Designing a minibinder against ZapA

Target, the cell division protein ZapA from Sulfobacillus: MGEQIRTTVTIYGEDYSLVGDLPEDVVKALAYHVDNRIRVLASKNPRVSLNRLAVLTALNIAEEFFELQEQHQELISAMQQQWRSKREVKDATK

Starting binder, 69 residues: MSFADIDSDNPFLVAVILVLAALYGILSGNNGDADDILDAALEVLEDQDGEDAEAFKELIEEIKRRRRS

This is the structural model for those sequences.
Amino acid sequence: MGEQIRTTVTIYGEDYSLVGDLPEDVVKALAYHVDNRIRVLASKNPRVSLNRLAVLTALNIAEEFFELQEQHQELISAMQQQWRSKREVKDATK
Amino acid sequence: MSFADIDSDNPFLVAVILVLAALYGILSGNNGDADDILDAALEVLEDQDGEDAEAFKELIEEIKRRRRS
């Protein structure tokens, strides 16, 4: 879907107006996730500035994203290698 | 996704949202350009200085770099 959609969300007590092609319910779910992560970090680190918390949140999200991508890539590569070898996991699968 | 009309008191929080939106677009195979969204995050942070701003900009550049390799 390529239409522009305006969605208003609240993160850490402030409202943000986001315009994009993502569905409103998706944007709200993403914002809710960010808000939850920031609040957890803030409760554990009450003296850390909001700007530092934001950086840490973005870092954590990116690290999780790349870990998932790496696992996905490894699975695809393993499947392709098995089919290429034509072992069918041959009778060696016990 | 485009965020040309974003009103915020904290550009760091806006940048977090933009990073997440870019990553979501990559996961869903979105025809939108994740690089454009990440560039918008860099623009939001352009006027910000200091250790936190530098770290955030470096993270965004790393995400862009890993997308292309």
């Amino acid at each position: 879907m390529g239409e522009q959609i305006r969605t208003t969300v609240t993160i850490y007590g402030e409202d943000y107006s986001l315009v994009g092609d993502l569905p409103e319910d998706v944007v709200k779910a993403l914002a809710y996730h960010v808000d939850n992560r920031i609040r957890v970090l803030a409760s554990k680190n009450p003296r850390v500035s909001l700007n530092r918390l934001a950086v840490l949140t973005a870092l954590n999200i990116a690290e999780e994203f790349f870990e998932l991508q790496e696992q996905h890539q490894e699975l695809i590569s393993a499947m392709q290698q098995q089919w290429r070898s034509k072992r069918e996991v041959k009778d060696a699968t016990k | 996704m485009s965020f040309a009309d974003i009103d915020s008191d904290n550009p760091f929080l806006v940048a977090v949202i933009l990073v997440l939106a870019a990553l979501y677009g990559i996961l869903s195979g979105n025809n939108g350009d994740a690089d454009d969204i990440l560039d918008a995050a860099l623009e939001v942070l352009e006027d910000q200085d200091g250790e936190d701003a530098e770290a955030f900009k470096e993270l965004i550049e790393e995400i862009k770099r890993r997308r292309r390799s």

The site combined a helical surface of the target, including L30, V34, V55, A58, I61 and F65, with strands carrying I11, Y16 and L18. The starting binder met it with an N-terminal strand and its first and third helices. All structures were computed, and every outcome reflects how a prediction model rated the interface, with nothing measured. Each variant was made from the best design so far, called the reference, and compared with it. Edits always refer to the binder.

1. S2I+F56Y underperformed by a wide margin in silico, with no reliable pose. Binder S2 had only grazed target V19, whereas F56, in the third helix, had packed against target V55 and A58. A tyrosine hydroxyl may suit that nonpolar patch poorly, though the edits were not separated.

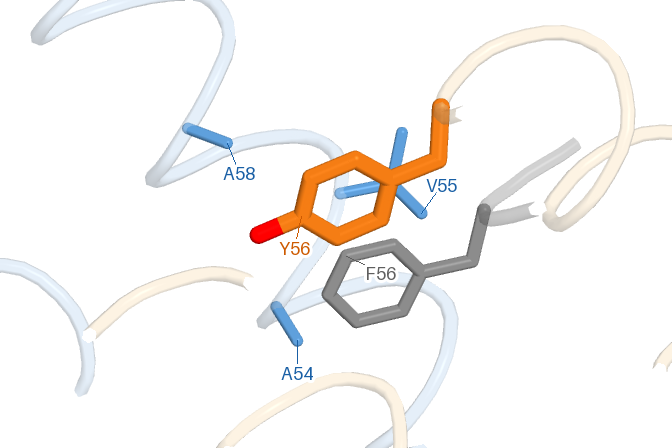
F56Y near target A54, V55 and A58, with the old side chain gray, the new one orange and target residues blue. These views use one predicted model apiece and draw its polar contacts as dashes; only those that persist from model to model count as bonds in the text.

2. I17L+L27S outperformed the starting design in silico and became the reference. In the first helix, L17 kept target I11 and L18, gave up Y16 and reached L30 and A31. Leucine branches farther from the backbone than isoleucine, which may explain that reach. In a loop, S27 retained little of leucine's contact with target F65. Neither edit could be credited alone.

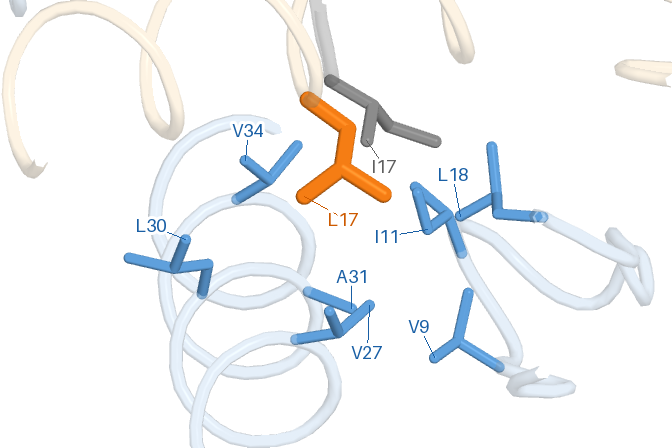
I17L among target I11, L18, L30 and A31.

3. D52Q+R66M fell far below the reference in silico and gave no dependable pose. In the third helix, D52 had formed a salt bridge with target R52, and R66 had rested on target F66. Both edits removed a charge, and losing the salt bridge was one plausible cause.

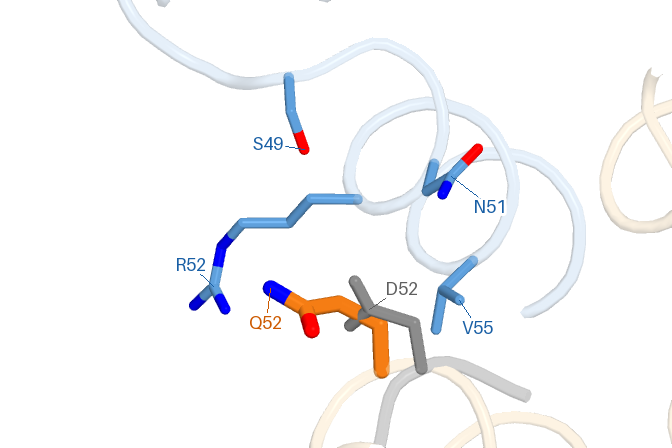
D52Q beside target N51, R52 and V55.

4. F12L underperformed severely in silico, leaving the binder's placement uncertain. F12, early in the first helix, had lain against target N51 and V55. Leucine is also hydrophobic, so the size or flat shape of the ring probably mattered.

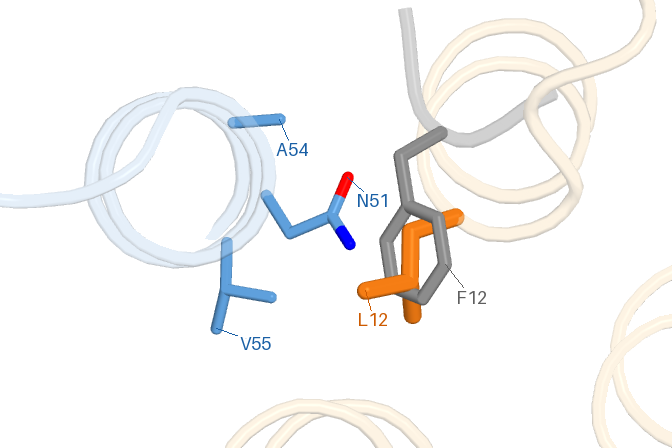
F12L near target N51, A54 and V55.

5. F12W+D52N also underperformed heavily in silico. W12 still packed against target N51 and V55. N52 hydrogen-bonded to target R52 in place of the salt bridge, and binder E51 lost its own bridge to that arginine. The lost charge pairing offered an explanation, but the bulkier tryptophan could have contributed.

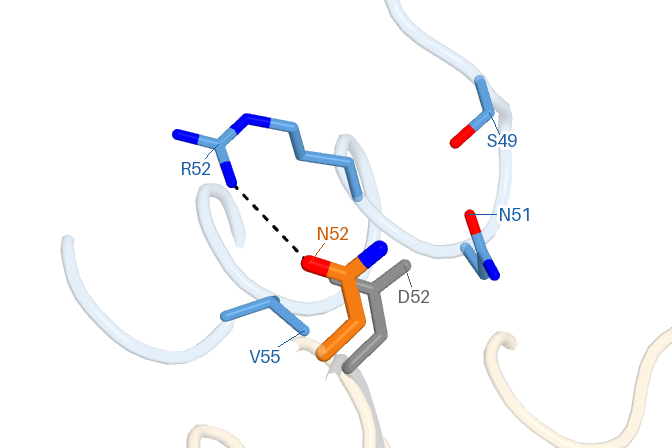
D52N beside target S49, N51 and R52.

6. M1S+V16A did much worse than the reference in silico. Binder V16, in the first helix, had fitted against target V34, A54 and T57, whereas alanine only brushed A54. At the N-terminus, serine kept little of methionine's contact with target D21. Both edits removed nonpolar bulk, which may have loosened the fit.

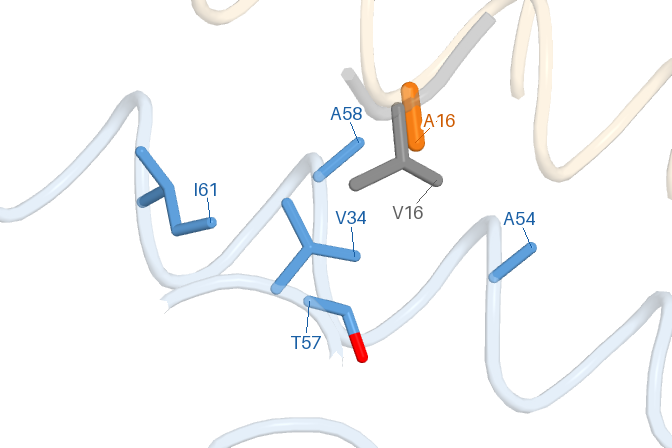
V16A facing target V34, A54 and T57.

7. N10L underperformed sharply in silico, and no trustworthy pose emerged. N10, in the loop before the first helix, had hydrogen-bonded to target N51. Leucine is similar in size, but its side chain cannot make that bond, suggesting that the position needed a polar group.

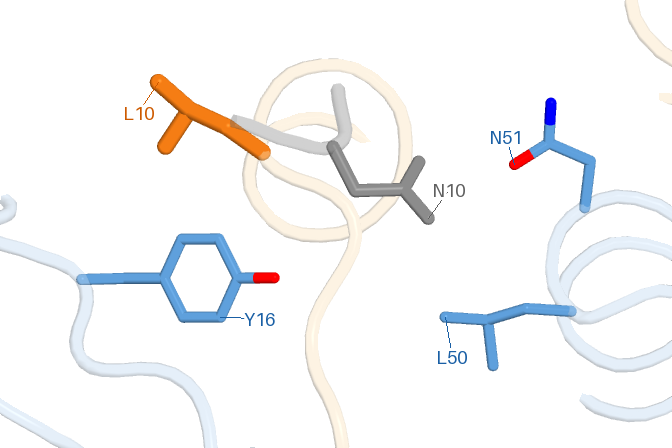
N10L near target Y16, L50 and N51, with the variant laid onto the earlier design's pose.

8. L17I+A21Y roughly matched the reference in silico. In the first helix, I17 kept target I11 and L30 but lost L18 and A31, while Y21 covered target L22, V26 and L30, a patch alanine had scarcely reached. Gains and losses may have cancelled, and the reference was kept.

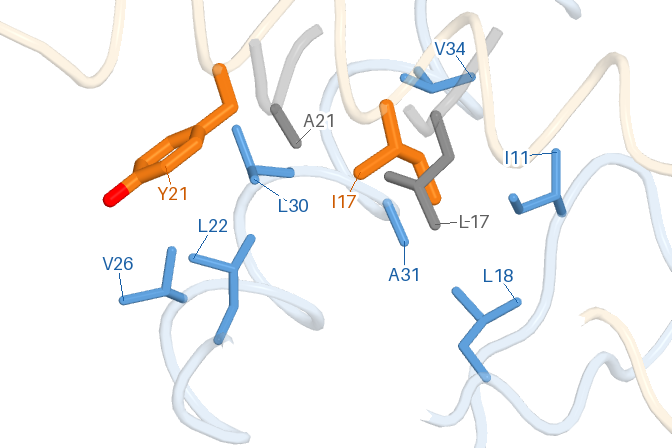
L17I+A21Y among target I11, L18, L22, V26, L30 and A31.

9. F56Q underperformed greatly in silico. Glutamine still touched target V55 but no longer A58, and new contacts elsewhere did not compensate. Together with the variant containing F56Y, this suggested that the patch preferred a wholly nonpolar side chain.

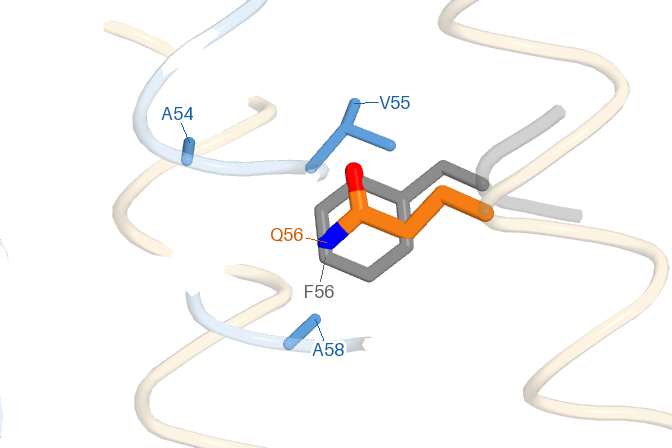
F56Q facing target A54, V55 and A58.

10. D5Y made no clear difference in silico and was not kept. In the reference, this strand residue only skimmed target R6, S17 and V19, and tyrosine did likewise with S17 and L18. The ring apparently found nowhere to settle.

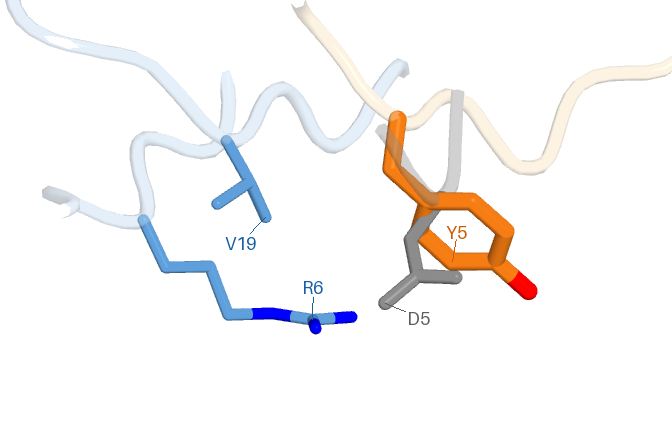
D5Y near target R6 and V19.

11. D9P outperformed the reference in silico and replaced it. The loop aspartate had sat close to target E14, another negative charge, whereas proline packed against target E14, D15 and Y16. Binder N10 also gained a backbone hydrogen bond to target Y16. Relief of repulsion, closer packing and a stiffer loop could each have helped.

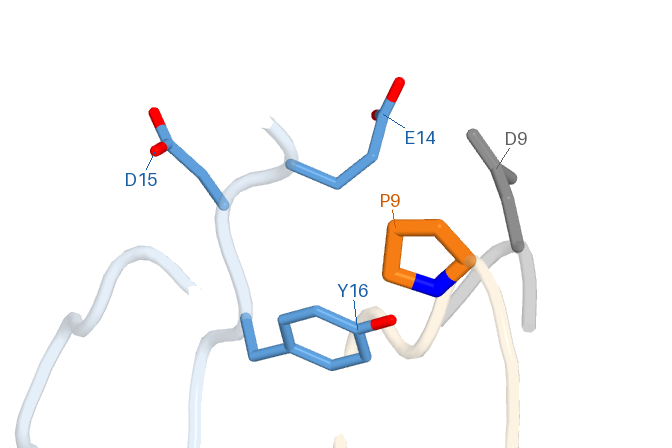
D9P beside target E14, D15 and Y16.

12. S2K+D7S performed about as well as the new reference in silico and was set aside. Like the serine before it, K2 made only glancing contacts, around target Q4 and G20. Strand residue 7 kept its hydrogen bond to target S17, which ran between backbones and so needed no particular side chain.

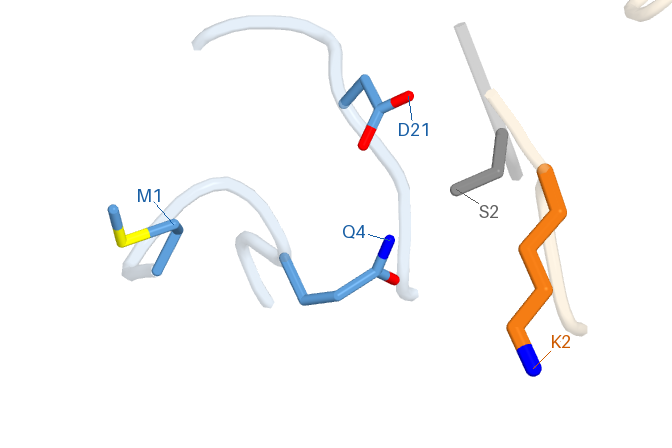
S2K near target M1, Q4 and D21.

13. A4L+L59P underperformed in silico. In the strand, L4 just reached target V19, where alanine had made no stable contact. P59 still met target A58 and L59, as the binder's leucine had. Proline lacks the backbone NH that a helix relies on, so strain in the third helix was a plausible but unproven cause.

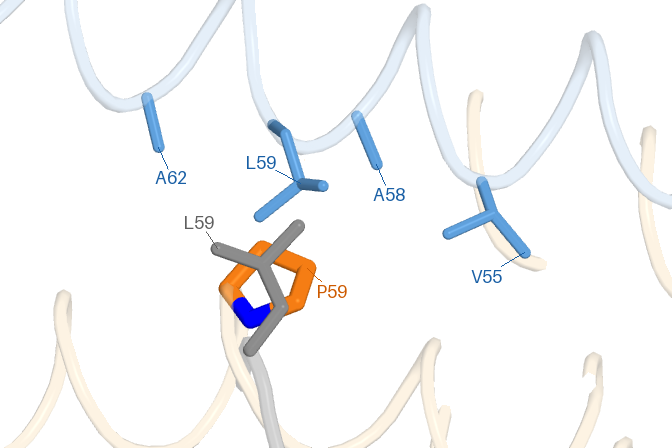
L59P facing target V55, A58, L59 and A62.

14. D33F left performance essentially unchanged in silico and was not adopted. The aspartate, in the second helix, had made no lasting contact. Phenylalanine reached target L22, but binder M1 lost its hold on that residue, so one contact may simply have replaced another.

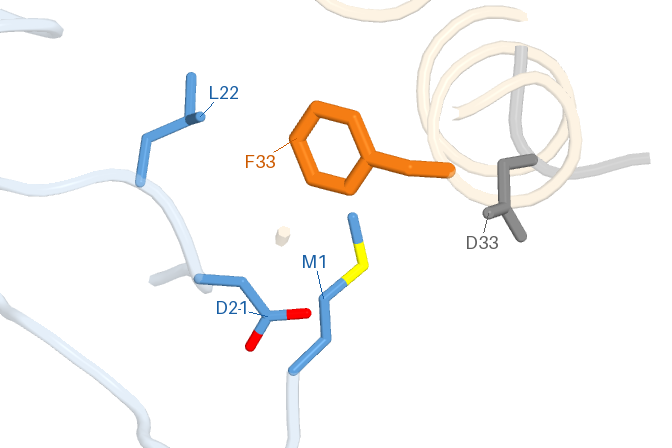
D33F near target M1, D21 and L22.

15. D7S alone came out about level with the reference in silico and was not retained. The backbone hydrogen bond to target S17 persisted, again suggesting that the aspartate's charge added little.

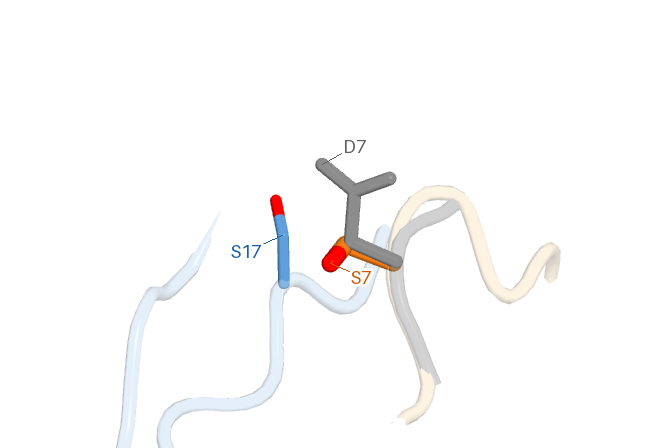
D7S beside target S17.

16. L23Y underperformed the reference in silico. Leucine, late in the first helix, had nestled against target I61, A62 and F65. Tyrosine kept I61 and F65 but lost A62, and binder Y24 came away from target F65. The larger, more polar ring probably fitted this hydrophobic patch less well.

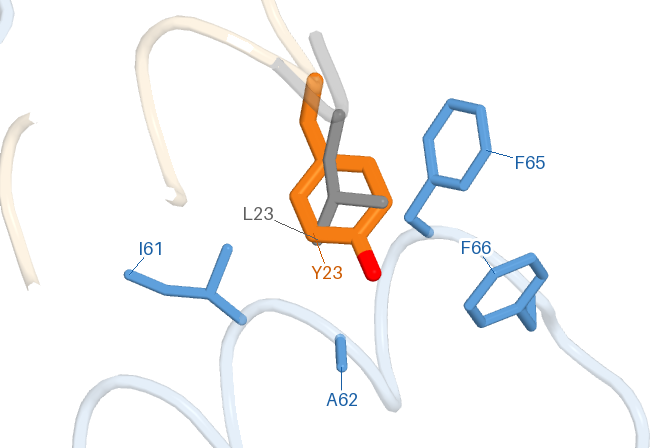
L23Y near target I61, A62, F65 and F66, with the old binder laid onto the new pose.

17. M1S+V16A, now made on the reference containing P9, performed about equally in silico and was not carried forward. S1 lost methionine's contact with target L22, and A16 only grazed target V34, A54 and A58. Binder L17, V19 and L20 gained packing against target I11, A58 and V34, respectively. These shifts, or P9 itself, may have absorbed the loss that proved so costly in variant 6.

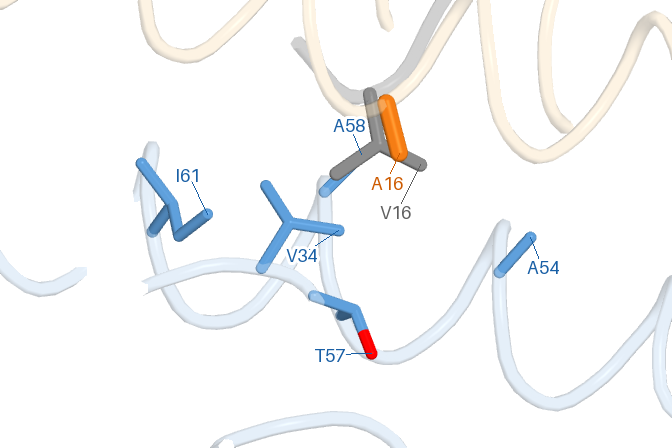
V16A facing target V34, A54, T57 and A58.

18. S2K alone neither outperformed nor underperformed appreciably in silico, and the reference stood. The loop lysine brushed target V19 and D21 as well as serine's neighbours Q4 and G20, but formed no salt bridge, consistent with a peripheral position.

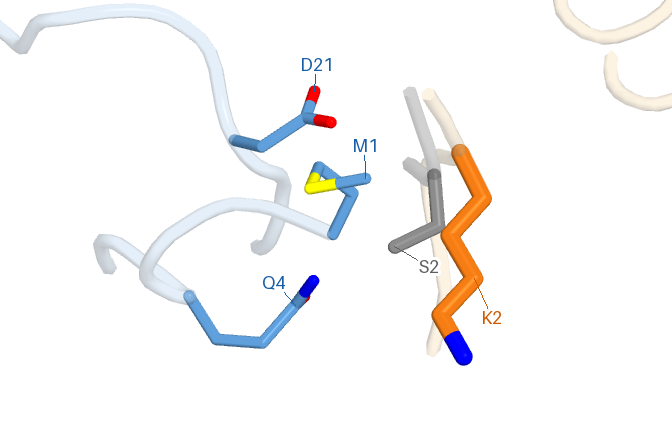
S2K near target M1, Q4 and D21.

The best design overall carried D9P+I17L+L27S. It far outperformed the start in silico, and its interface was predicted with confidence.

Final binder: MSFADIDSPNPFLVAVLLVLAALYGISSGNNGDADDILDAALEVLEDQDGEDAEAFKELIEEIKRRRRS

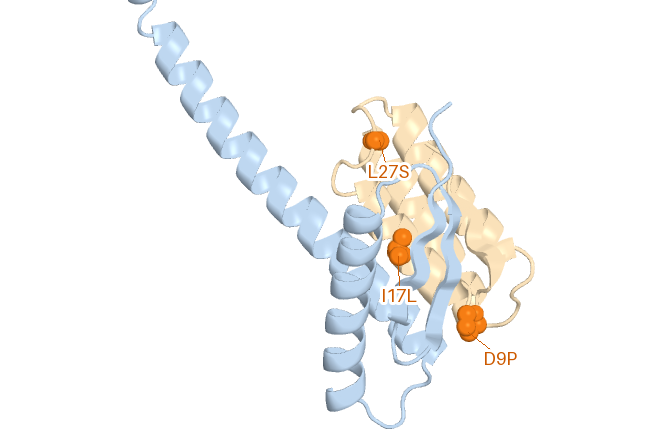
The final complex, with the target pale blue, the binder pale orange and the side chains that differ from the start as orange spheres.

The predictions favored a hydrophobic core of closely fitted side chains. Binder F12 lay against target N51, A54 and V55, F56 against target V55 and A58, and L23 against target I61, A62 and F65, and every variant that replaced one of them underperformed. Binder L13, V16, L17 and L20 completed the first helix's nonpolar face, although leucine at 17 was favored only alongside S27, and the need for valine at 16 appeared to depend on the background.

Around that core, the predictions favored binder N10 hydrogen-bonding to target N51, proline at 9 beside the target's acidic E14 and D15, and, less certainly, the acidic pair E51 and D52 facing target R52. Binder positions 2, 5, 7 and 33 tolerated the replacements tried without gaining from them. The changes to avoid, on this computed evidence, were a negative charge at 9, leucine at 10 or 12, a polar side chain at 56 and tyrosine at 23, and probably also a neutral residue at 52 or proline within the third helix.